# Designing a nanobody against UPF0235 protein GX648_06580

The target was UPF0235 protein GX648_06580 from the TACK group of archaea, or possibly one domain of it. The site spanned a helix, nearby strands and two loops.

Target sequence: MKINETKDGTTISIFVKPNSPKFKIEYDHEDIIVHSTEEPVKGKVNKEIIKEVGKLLGSKVEIISGLTSKQKVLLIINADKTDVEHTLKRAV

Starting nanobody: EVQLVESGGGLVQTGGSLRLSCTASGSNVDFALWGWYRQVPGTQYELVAGITASGIPLYEDSVKGRFTISRDNAKNTLYLQMNSLKPEDTGMYYCAGFTVDEDDDSWGQGTQVTVSS

This is the structural model for those sequences.
């Protein structure tokens, strides 16, 4: 499951594609793909993800798995699963 | 402006331990991610370990079980306890952090870690 309820909010499992011309999030066959504009160096991708996903969802975001991996898990703090799903579907 | 100062590097033998410290000073410090990076000359920086604003520790796979990151909020200090050190852990270790509201990262000057066989 790519989007899961937890006691602390909602987690989303993402696959990161760096070096993109613009930041965007897309659904692709139930997969959540995050396109980062940054090079995968010096934590720049992680920084962009936390900032931009947080802006999109209106919530604080933390990386809870995959610190140095393209496959990551994000915690959207205090966010409702349904709201997260709805927002991500509209952002496509 | 936040200033980060690292300490605790040095030369140790394989299997040894070091504890790195990073003290933050200056303006208010509220890092969304505060962590340690390392660089071997001629390579890119590797994000080794980080701690989130809520205190969740995160690790690169190659250091899991050997390194422990922690934070002392009263002292504004980030720690990296490095155990069971290997020659491939050798590098310049930098403390760095960023906030959601600012575009610039804060970086320390680095502390050298050298692990001999």
């Amino acid at each position: 499951m790519k989007i899961n309820e937890t006691k602390d909010g909602t987690t989303i499992s993402i696959f990161v594609k760096p070096n993109s011309p613009k930041f965007k999030i897309e659904y692709d066959h139930e997969d959540i793909i995050v396109h980062s504009t940054e090079e995968p160096v010096k934590g720049k991708v992680n920084k962009e993800i936390i900032k931009e996903v947080g802006k999109l969802l209106g919530s604080k975001v933390e990386i809870i798995s995959g610190l140095t991996s393209k496959q990551k898990v994000l915690l959207i703090i205090n966010a409702d699963k349904t709201d997260v799903e709805h927002t991500l579907k509209r952002a496509v | 402006e936040v200033q980060l100062v690292e300490s605790g590097g040095g030369l140790v033998q394989t299997g040894g331990s070091l504890r790195l410290s990073c003290t933050a000073s200056g303006s208010n410090v509220d890092f969304a991610l505060w962590g340690w990076y390392r660089q071997v000359p001629g390579t890119q920086y590797e994000l080794v370990a980080g701690i989130t604003a809520s205190g969740i520790p995160l690790y690169e796979d190659s250091v899991k079980g050997r390194f422990t990151i922690s934070r002392d909020n009263a002292k504004n200090t980030l720690y990296l306890q490095m155990n069971s050190l290997k020659p491939e852990d050798t590098g310049m270790y930098y403390c760095a952090g960023f906030t959601v509201d600012e575009d610039d990262d804060s970086w320390g000057q680095g502390t050298q870690v050298t692990v001999s066989s």

Residues were numbered sequentially along each chain, without an antibody numbering scheme. All structures and binding effects were computed rather than measured. Each step applied one or more replacements to the baseline, the best design so far, and only improvements were carried forward.

## CDR2 and CDR3 along the target's strand and helix

Step 1 made S54K in CDR2, where Ser54 hydrogen-bonded to target Glu62 through both backbone and side chain. Predicted binding was reduced, and no reliable pose emerged. A long, flexible lysine probably could not reproduce serine's close-range geometry, despite its complementary charge.

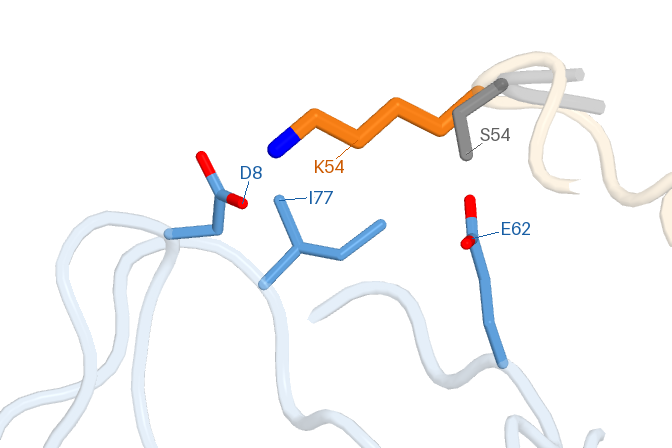
S54K, with the old side chain gray, the new one orange, and target Asp8, Glu62 and Ile77 blue. Each close-up shows one of several predicted models, with close polar atoms joined by dashes; only those that persist from model to model count as bonds in the text.

Step 2 combined L58I+V100T+E102V. Leu58 in CDR2 rested against target Ile63, Ile64 and Leu67, while Val100 and Glu102 in CDR3 only grazed the target helix. The variant underperformed in silico. Its placement was uncertain, and no single replacement could be blamed.

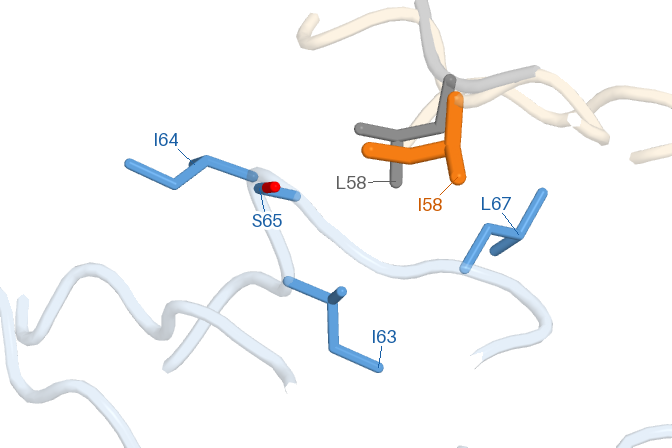
L58I overlaid on the earlier pose, near target Ile63, Ile64 and Leu67.

Step 3 tried G50E+T52S+Y59W, all in CDR2. Thr52 hydrogen-bonded to target Glu62 and packed against it, whereas Gly50 and Tyr59 lightly brushed target Leu67. Predicted affinity decreased sharply, leaving no dependable pose. An acid beside a hydrophobic residue might have contributed, but the three effects were entangled.

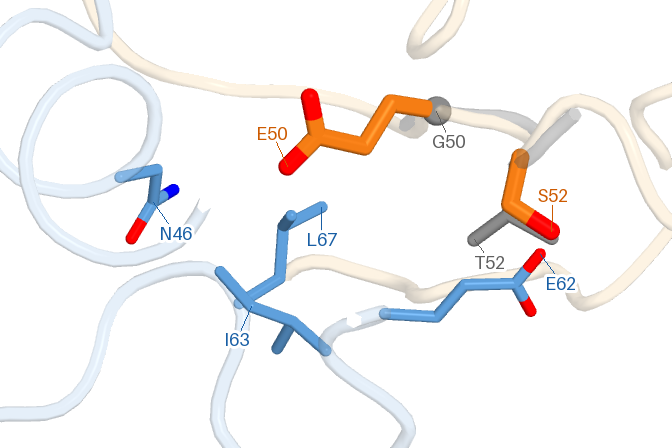
G50E and T52S overlaid on the earlier pose, with target Asn46, Glu62 and Leu67.

Step 4, Y59R, exchanged the tyrosine at the edge of target Leu67 for a flexible, charged side chain. It came out behind in the prediction. The complex could not be modelled confidently, and the faint original contact did not explain the loss.

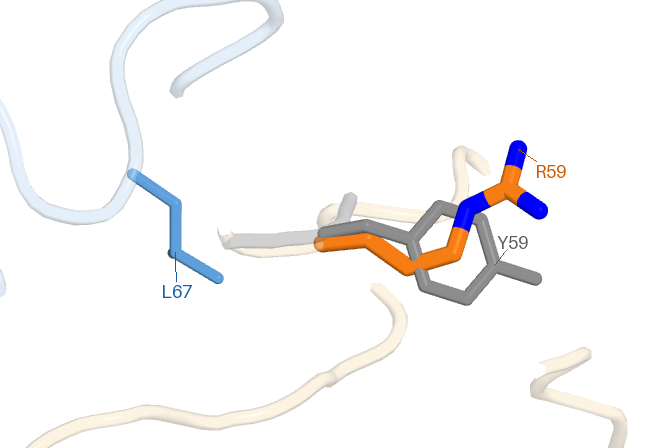
Y59R superposed on the earlier pose beside target Leu67.

Step 5 introduced G50W+F98Y+V100E. Phe98 in CDR3 lay against target Lys47 and Ile50; Gly50 skimmed target Leu67, and Val100 skimmed target Ile50 and Lys51. The result was expected to be a weaker binder and had no trustworthy pose. Crowding by tryptophan and added polarity against the helix were both plausible causes.

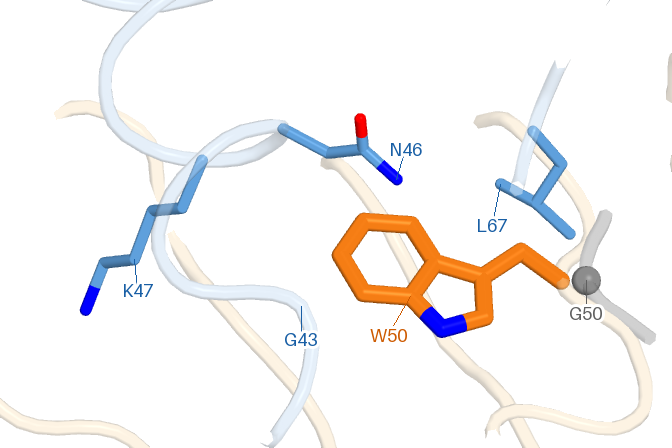
G50W among target Gly43, Asn46, Lys47 and Leu67.

Step 6 made D105L in CDR3, where Asp105 leaned on target Lys47 and formed a salt bridge with it. Predicted affinity decreased. The new contacts were unclear, but leucine cannot pair with a charge, so losing the bridge was the likely cost.

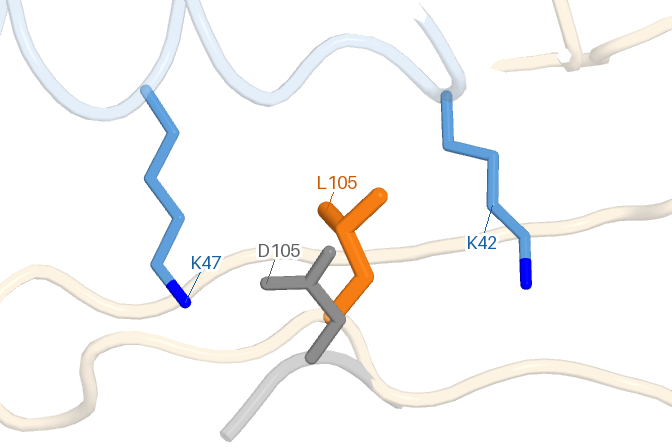
D105L placed on the earlier pose, with target Lys42 and Lys47.

Step 7, T52I, replaced the threonine that hydrogen-bonded to target Glu62. Predicted binding was reduced, with no convincing arrangement of the complex. Isoleucine kept the branched shape but was larger and lacked a hydroxyl, which probably suited the carboxylate less well.

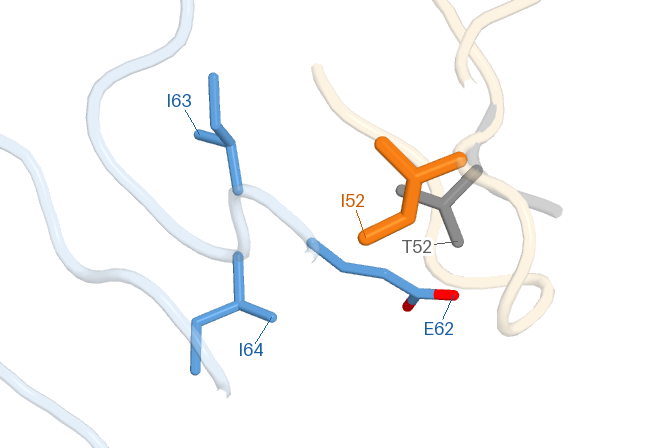
T52I overlaid on the earlier pose beside target Glu62, Ile63 and Ile64.

Step 8 tested Y59W alone, enlarging the ring that brushed target Leu67. It underperformed in silico and could not be placed reliably. Aromatic character alone was apparently insufficient, although the contacts did not reveal why.

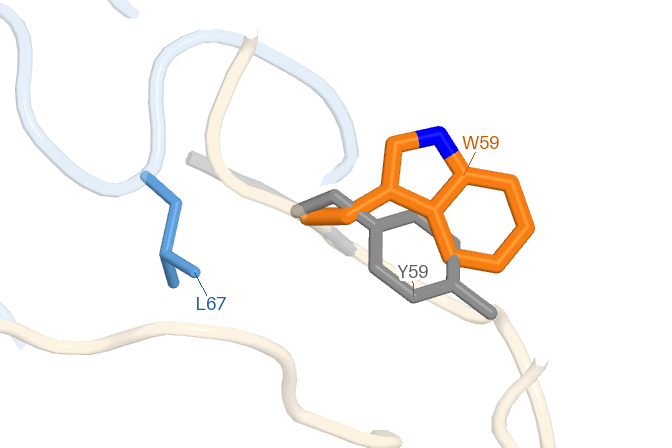
Y59W next to target Leu67.

## CDR1 and its neighbouring loops

Step 9 made L33Q in CDR1, where Leu33 had only marginal contact with target Leu67. Predicted binding was improved, and the variant became the baseline. Gln33 lightly touched target Asn46, Ile50 and Leu67. Its amide may have been a better neighbour for the polar asparagine, though these contacts were too faint to settle the matter.

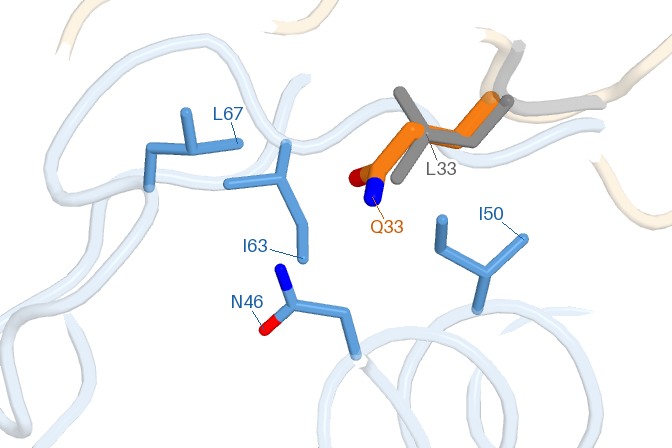
L33Q with target Asn46, Ile50, Ile63 and Leu67.

Step 10 applied L58F to the leucine lying on target Ile63, Ile64 and Leu67. This design was expected to be a much weaker binder, and its pose was unresolved. Although the patch was hydrophobic, a rigid ring probably did not fit from this position.

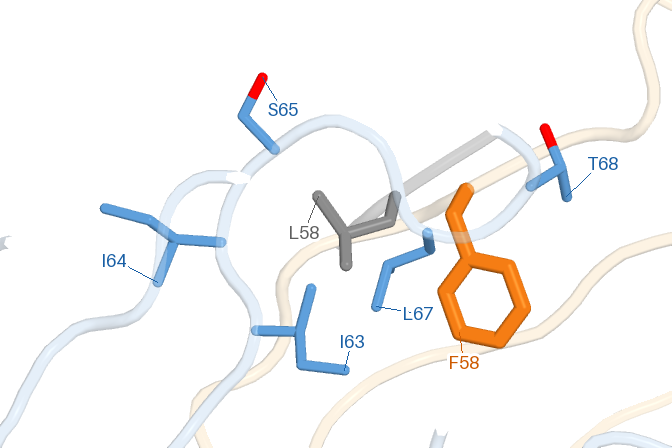
L58F near target Ile63, Ile64, Leu67 and Thr68.

Step 11 isolated F98Y, adding a hydroxyl to the ring that sat against target Lys47 and Ile50. Predicted affinity decreased steeply. No credible pose was available, but the hydroxyl may have clashed or been buried without a hydrogen-bond partner.

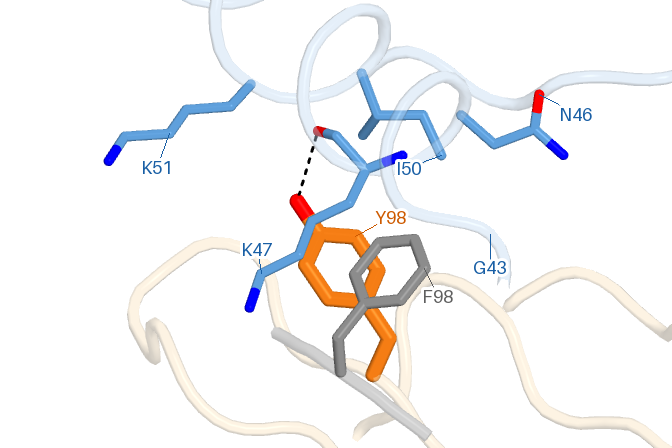
F98Y beside target Asn46, Lys47, Ile50 and Lys51.

Step 12, S54R, changed the serine whose backbone and hydroxyl both bonded to target Glu62. The variant came out behind in the prediction. Arg54 kept the backbone bond, packed against target Asp8, Glu62 and Ile77, and formed a salt bridge with that aspartate. These additions apparently did not repay the lost side-chain hydrogen bond.

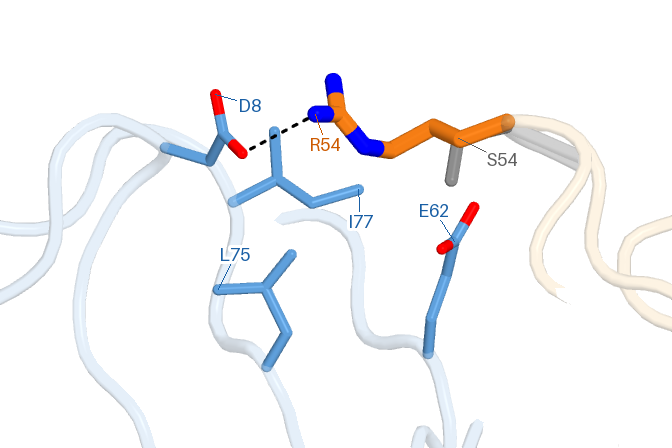
S54R with target Asp8, Glu62, Leu75 and Ile77.

Step 13 made A32D in CDR1, where Ala32 just reached target Ile50. It outperformed the baseline in silico and was kept alongside L33Q. Asp32 grazed target Lys60, and the binder's framework Tyr37 gained a hydrogen bond to the backbone of target Gly43. Charge attraction or a small shift in the pose might have helped, but no salt bridge to the lysine appeared.

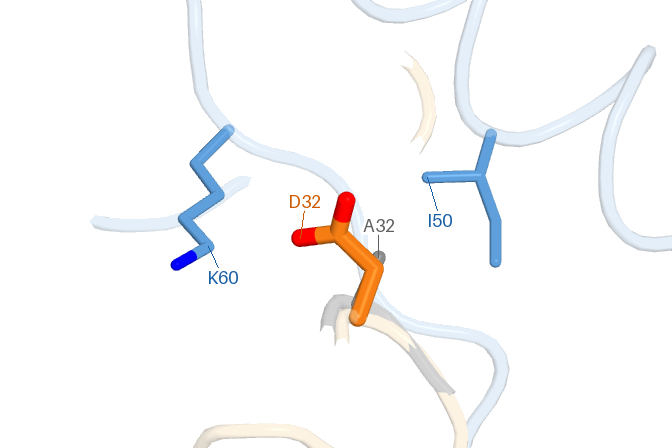
A32D with target Ile50 and Lys60.

## Around the target's Glu62 to Thr68 segment

Step 14, G50Y, put a ring where CDR2's Gly50 had scarcely met target Leu67. Predicted binding was greatly reduced, without a well-defined pose. Together with the earlier combinations containing glutamate or tryptophan here, this suggested little room for a large side chain.

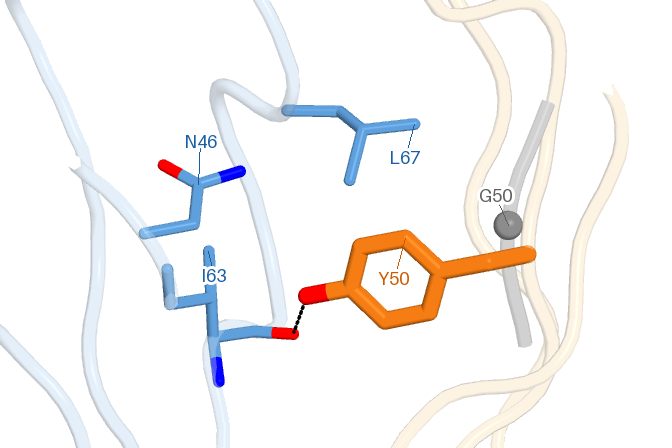
G50Y near target Asn46, Ile63 and Leu67.

Step 15 combined L58F+F98I+D105G. Leu58 covered the target's Ile63, Ile64 and Leu67 patch, Phe98 lay on its helix, and Asp105 paired with its Lys47. The variant fell far behind in the prediction, and its geometry was uncertain. L58F had already been costly alone, so the other replacements could not be judged, although glycine necessarily gave up the salt bridge.

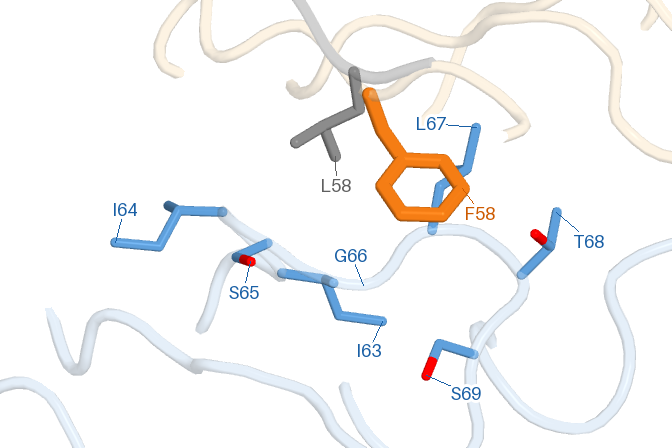
L58F superposed on the earlier pose, along target Ile63 through Ser69.

Step 16 tested T52S alone, removing a methyl group from the threonine that bonded to and packed against target Glu62. Predicted affinity decreased markedly, and no secure pose was found. Since isoleucine had also lost ground, the position seemed to need both a hydroxyl and threonine's compact, branched shape.

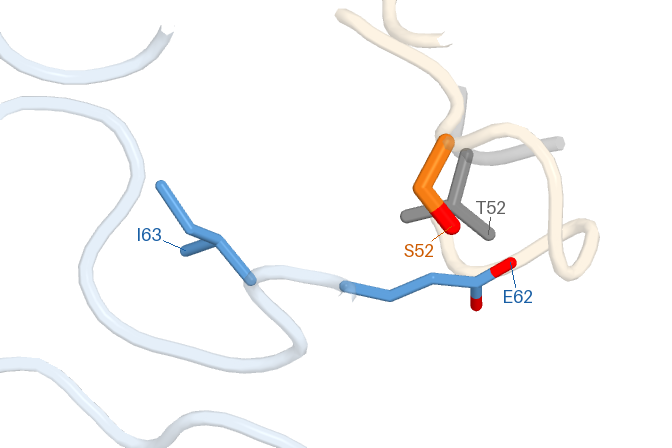
T52S overlaid on the earlier pose beside target Glu62 and Ile63.

Step 17 made A53R+I56Y+L58G in CDR2. Ala53 brushed target Lys60 and Glu62, Ile56 rested on target Ile64, and Leu58 lay across the target's hydrophobic patch. Predicted affinity increased, and all three replacements entered the baseline.

Tyr56 packed against target Ile64, while Arg53 and Gly58 only grazed target Glu62 and Leu67, respectively. Binder Thr52 shifted its packing from target Glu62 to Leu67, and the backbone of binder Tyr59 gained a hydrogen bond to target Thr68. In the framework, Glu60 lost its packing with that threonine, and Tyr37 traded its hydrogen bond to target Gly43 for packing. Removing the leucine may have let CDR2 settle differently, but no replacement could be credited alone.

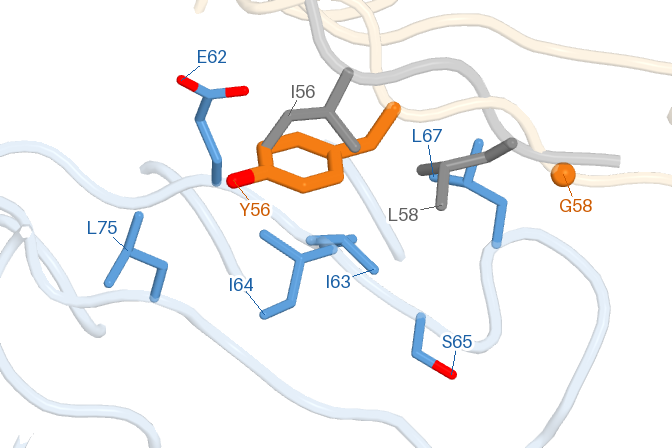
I56Y and L58G with target Glu62, Ile63, Ile64, Leu67 and Leu75.

Step 18 tried S54T+Y56I+T99S. Ser54 bonded to target Glu62, Tyr56 lay on target Ile64, and Thr99 in CDR3 hardly reached target Lys47. The variant was expected to be a weaker binder. Thr54 kept a side-chain hydrogen bond to target Glu62 and packed against it, as did Thr52, but position 54's backbone bond disappeared. Ile56 and Ser99 retained their predecessors' partners. The missing bond or the smaller side chain at binder position 56 could have accounted for the decline.

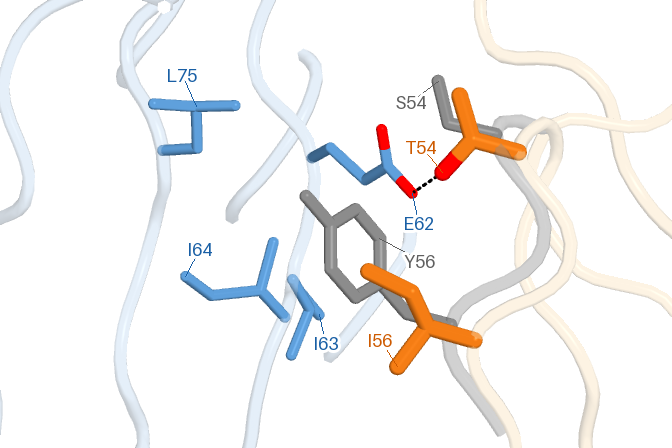
Y56I and S54T beside target Glu62, Ile63, Ile64 and Leu75.

## What this target wanted from a binder

The best design came from step 17 and carried A32D+L33Q+A53R+I56Y+L58G. It far outperformed the starting nanobody in silico, with moderate confidence in its modelled interface.

Final sequence: EVQLVESGGGLVQTGGSLRLSCTASGSNVDFDQWGWYRQVPGTQYELVAGITRSGYPGYEDSVKGRFTISRDNAKNTLYLQMNSLKPEDTGMYYCAGFTVDEDDDSWGQGTQVTVSS

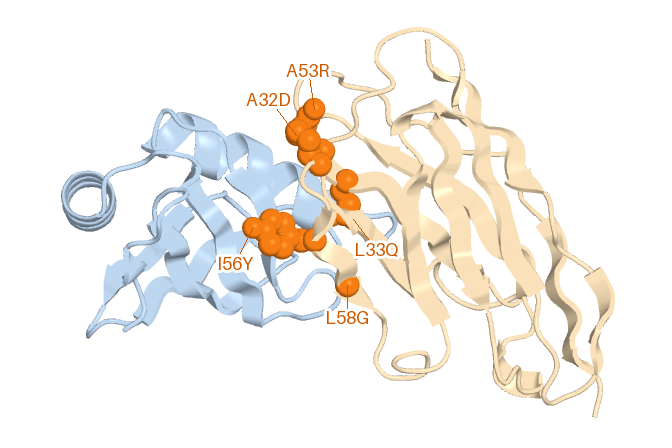
The final complex, with the target pale blue, the binder pale orange, and side chains differing from the start as orange spheres.

Along the target strand, the predictions favored small hydroxyl residues, specifically binder Thr52 and Ser54, hydrogen-bonded to target Glu62. Binder Tyr56 covered target Ile64 and was favored as a set with Arg53 and Gly58, while the backbone of binder Tyr59 engaged target Thr68.

At the target helix, they favored a nonpolar ring, binder Phe98, with Val100 packing nearby. Polar partners surrounded it: binder Gln33 hydrogen-bonded to target Asn46 in the final model, and target Lys47 met binder Asp105 and the backbones of binder Glu102 and Asp103. Framework Tyr37, Gln44, Tyr45 and Trp107 covered the target's Val41 to Gly43 loop, and framework Leu47 covered target Leu67 and Thr68, though none of these was varied.

On the binder, the predictions argued against bulk at position 50, phenylalanine at 58, tyrosine at 98, arginine or tryptophan at 59, and removing the acid at 105. Opposite target Glu62, they favored keeping threonine at binder position 52 and serine's short hydrogen bonds at 54 over the reach of a long, positively charged side chain.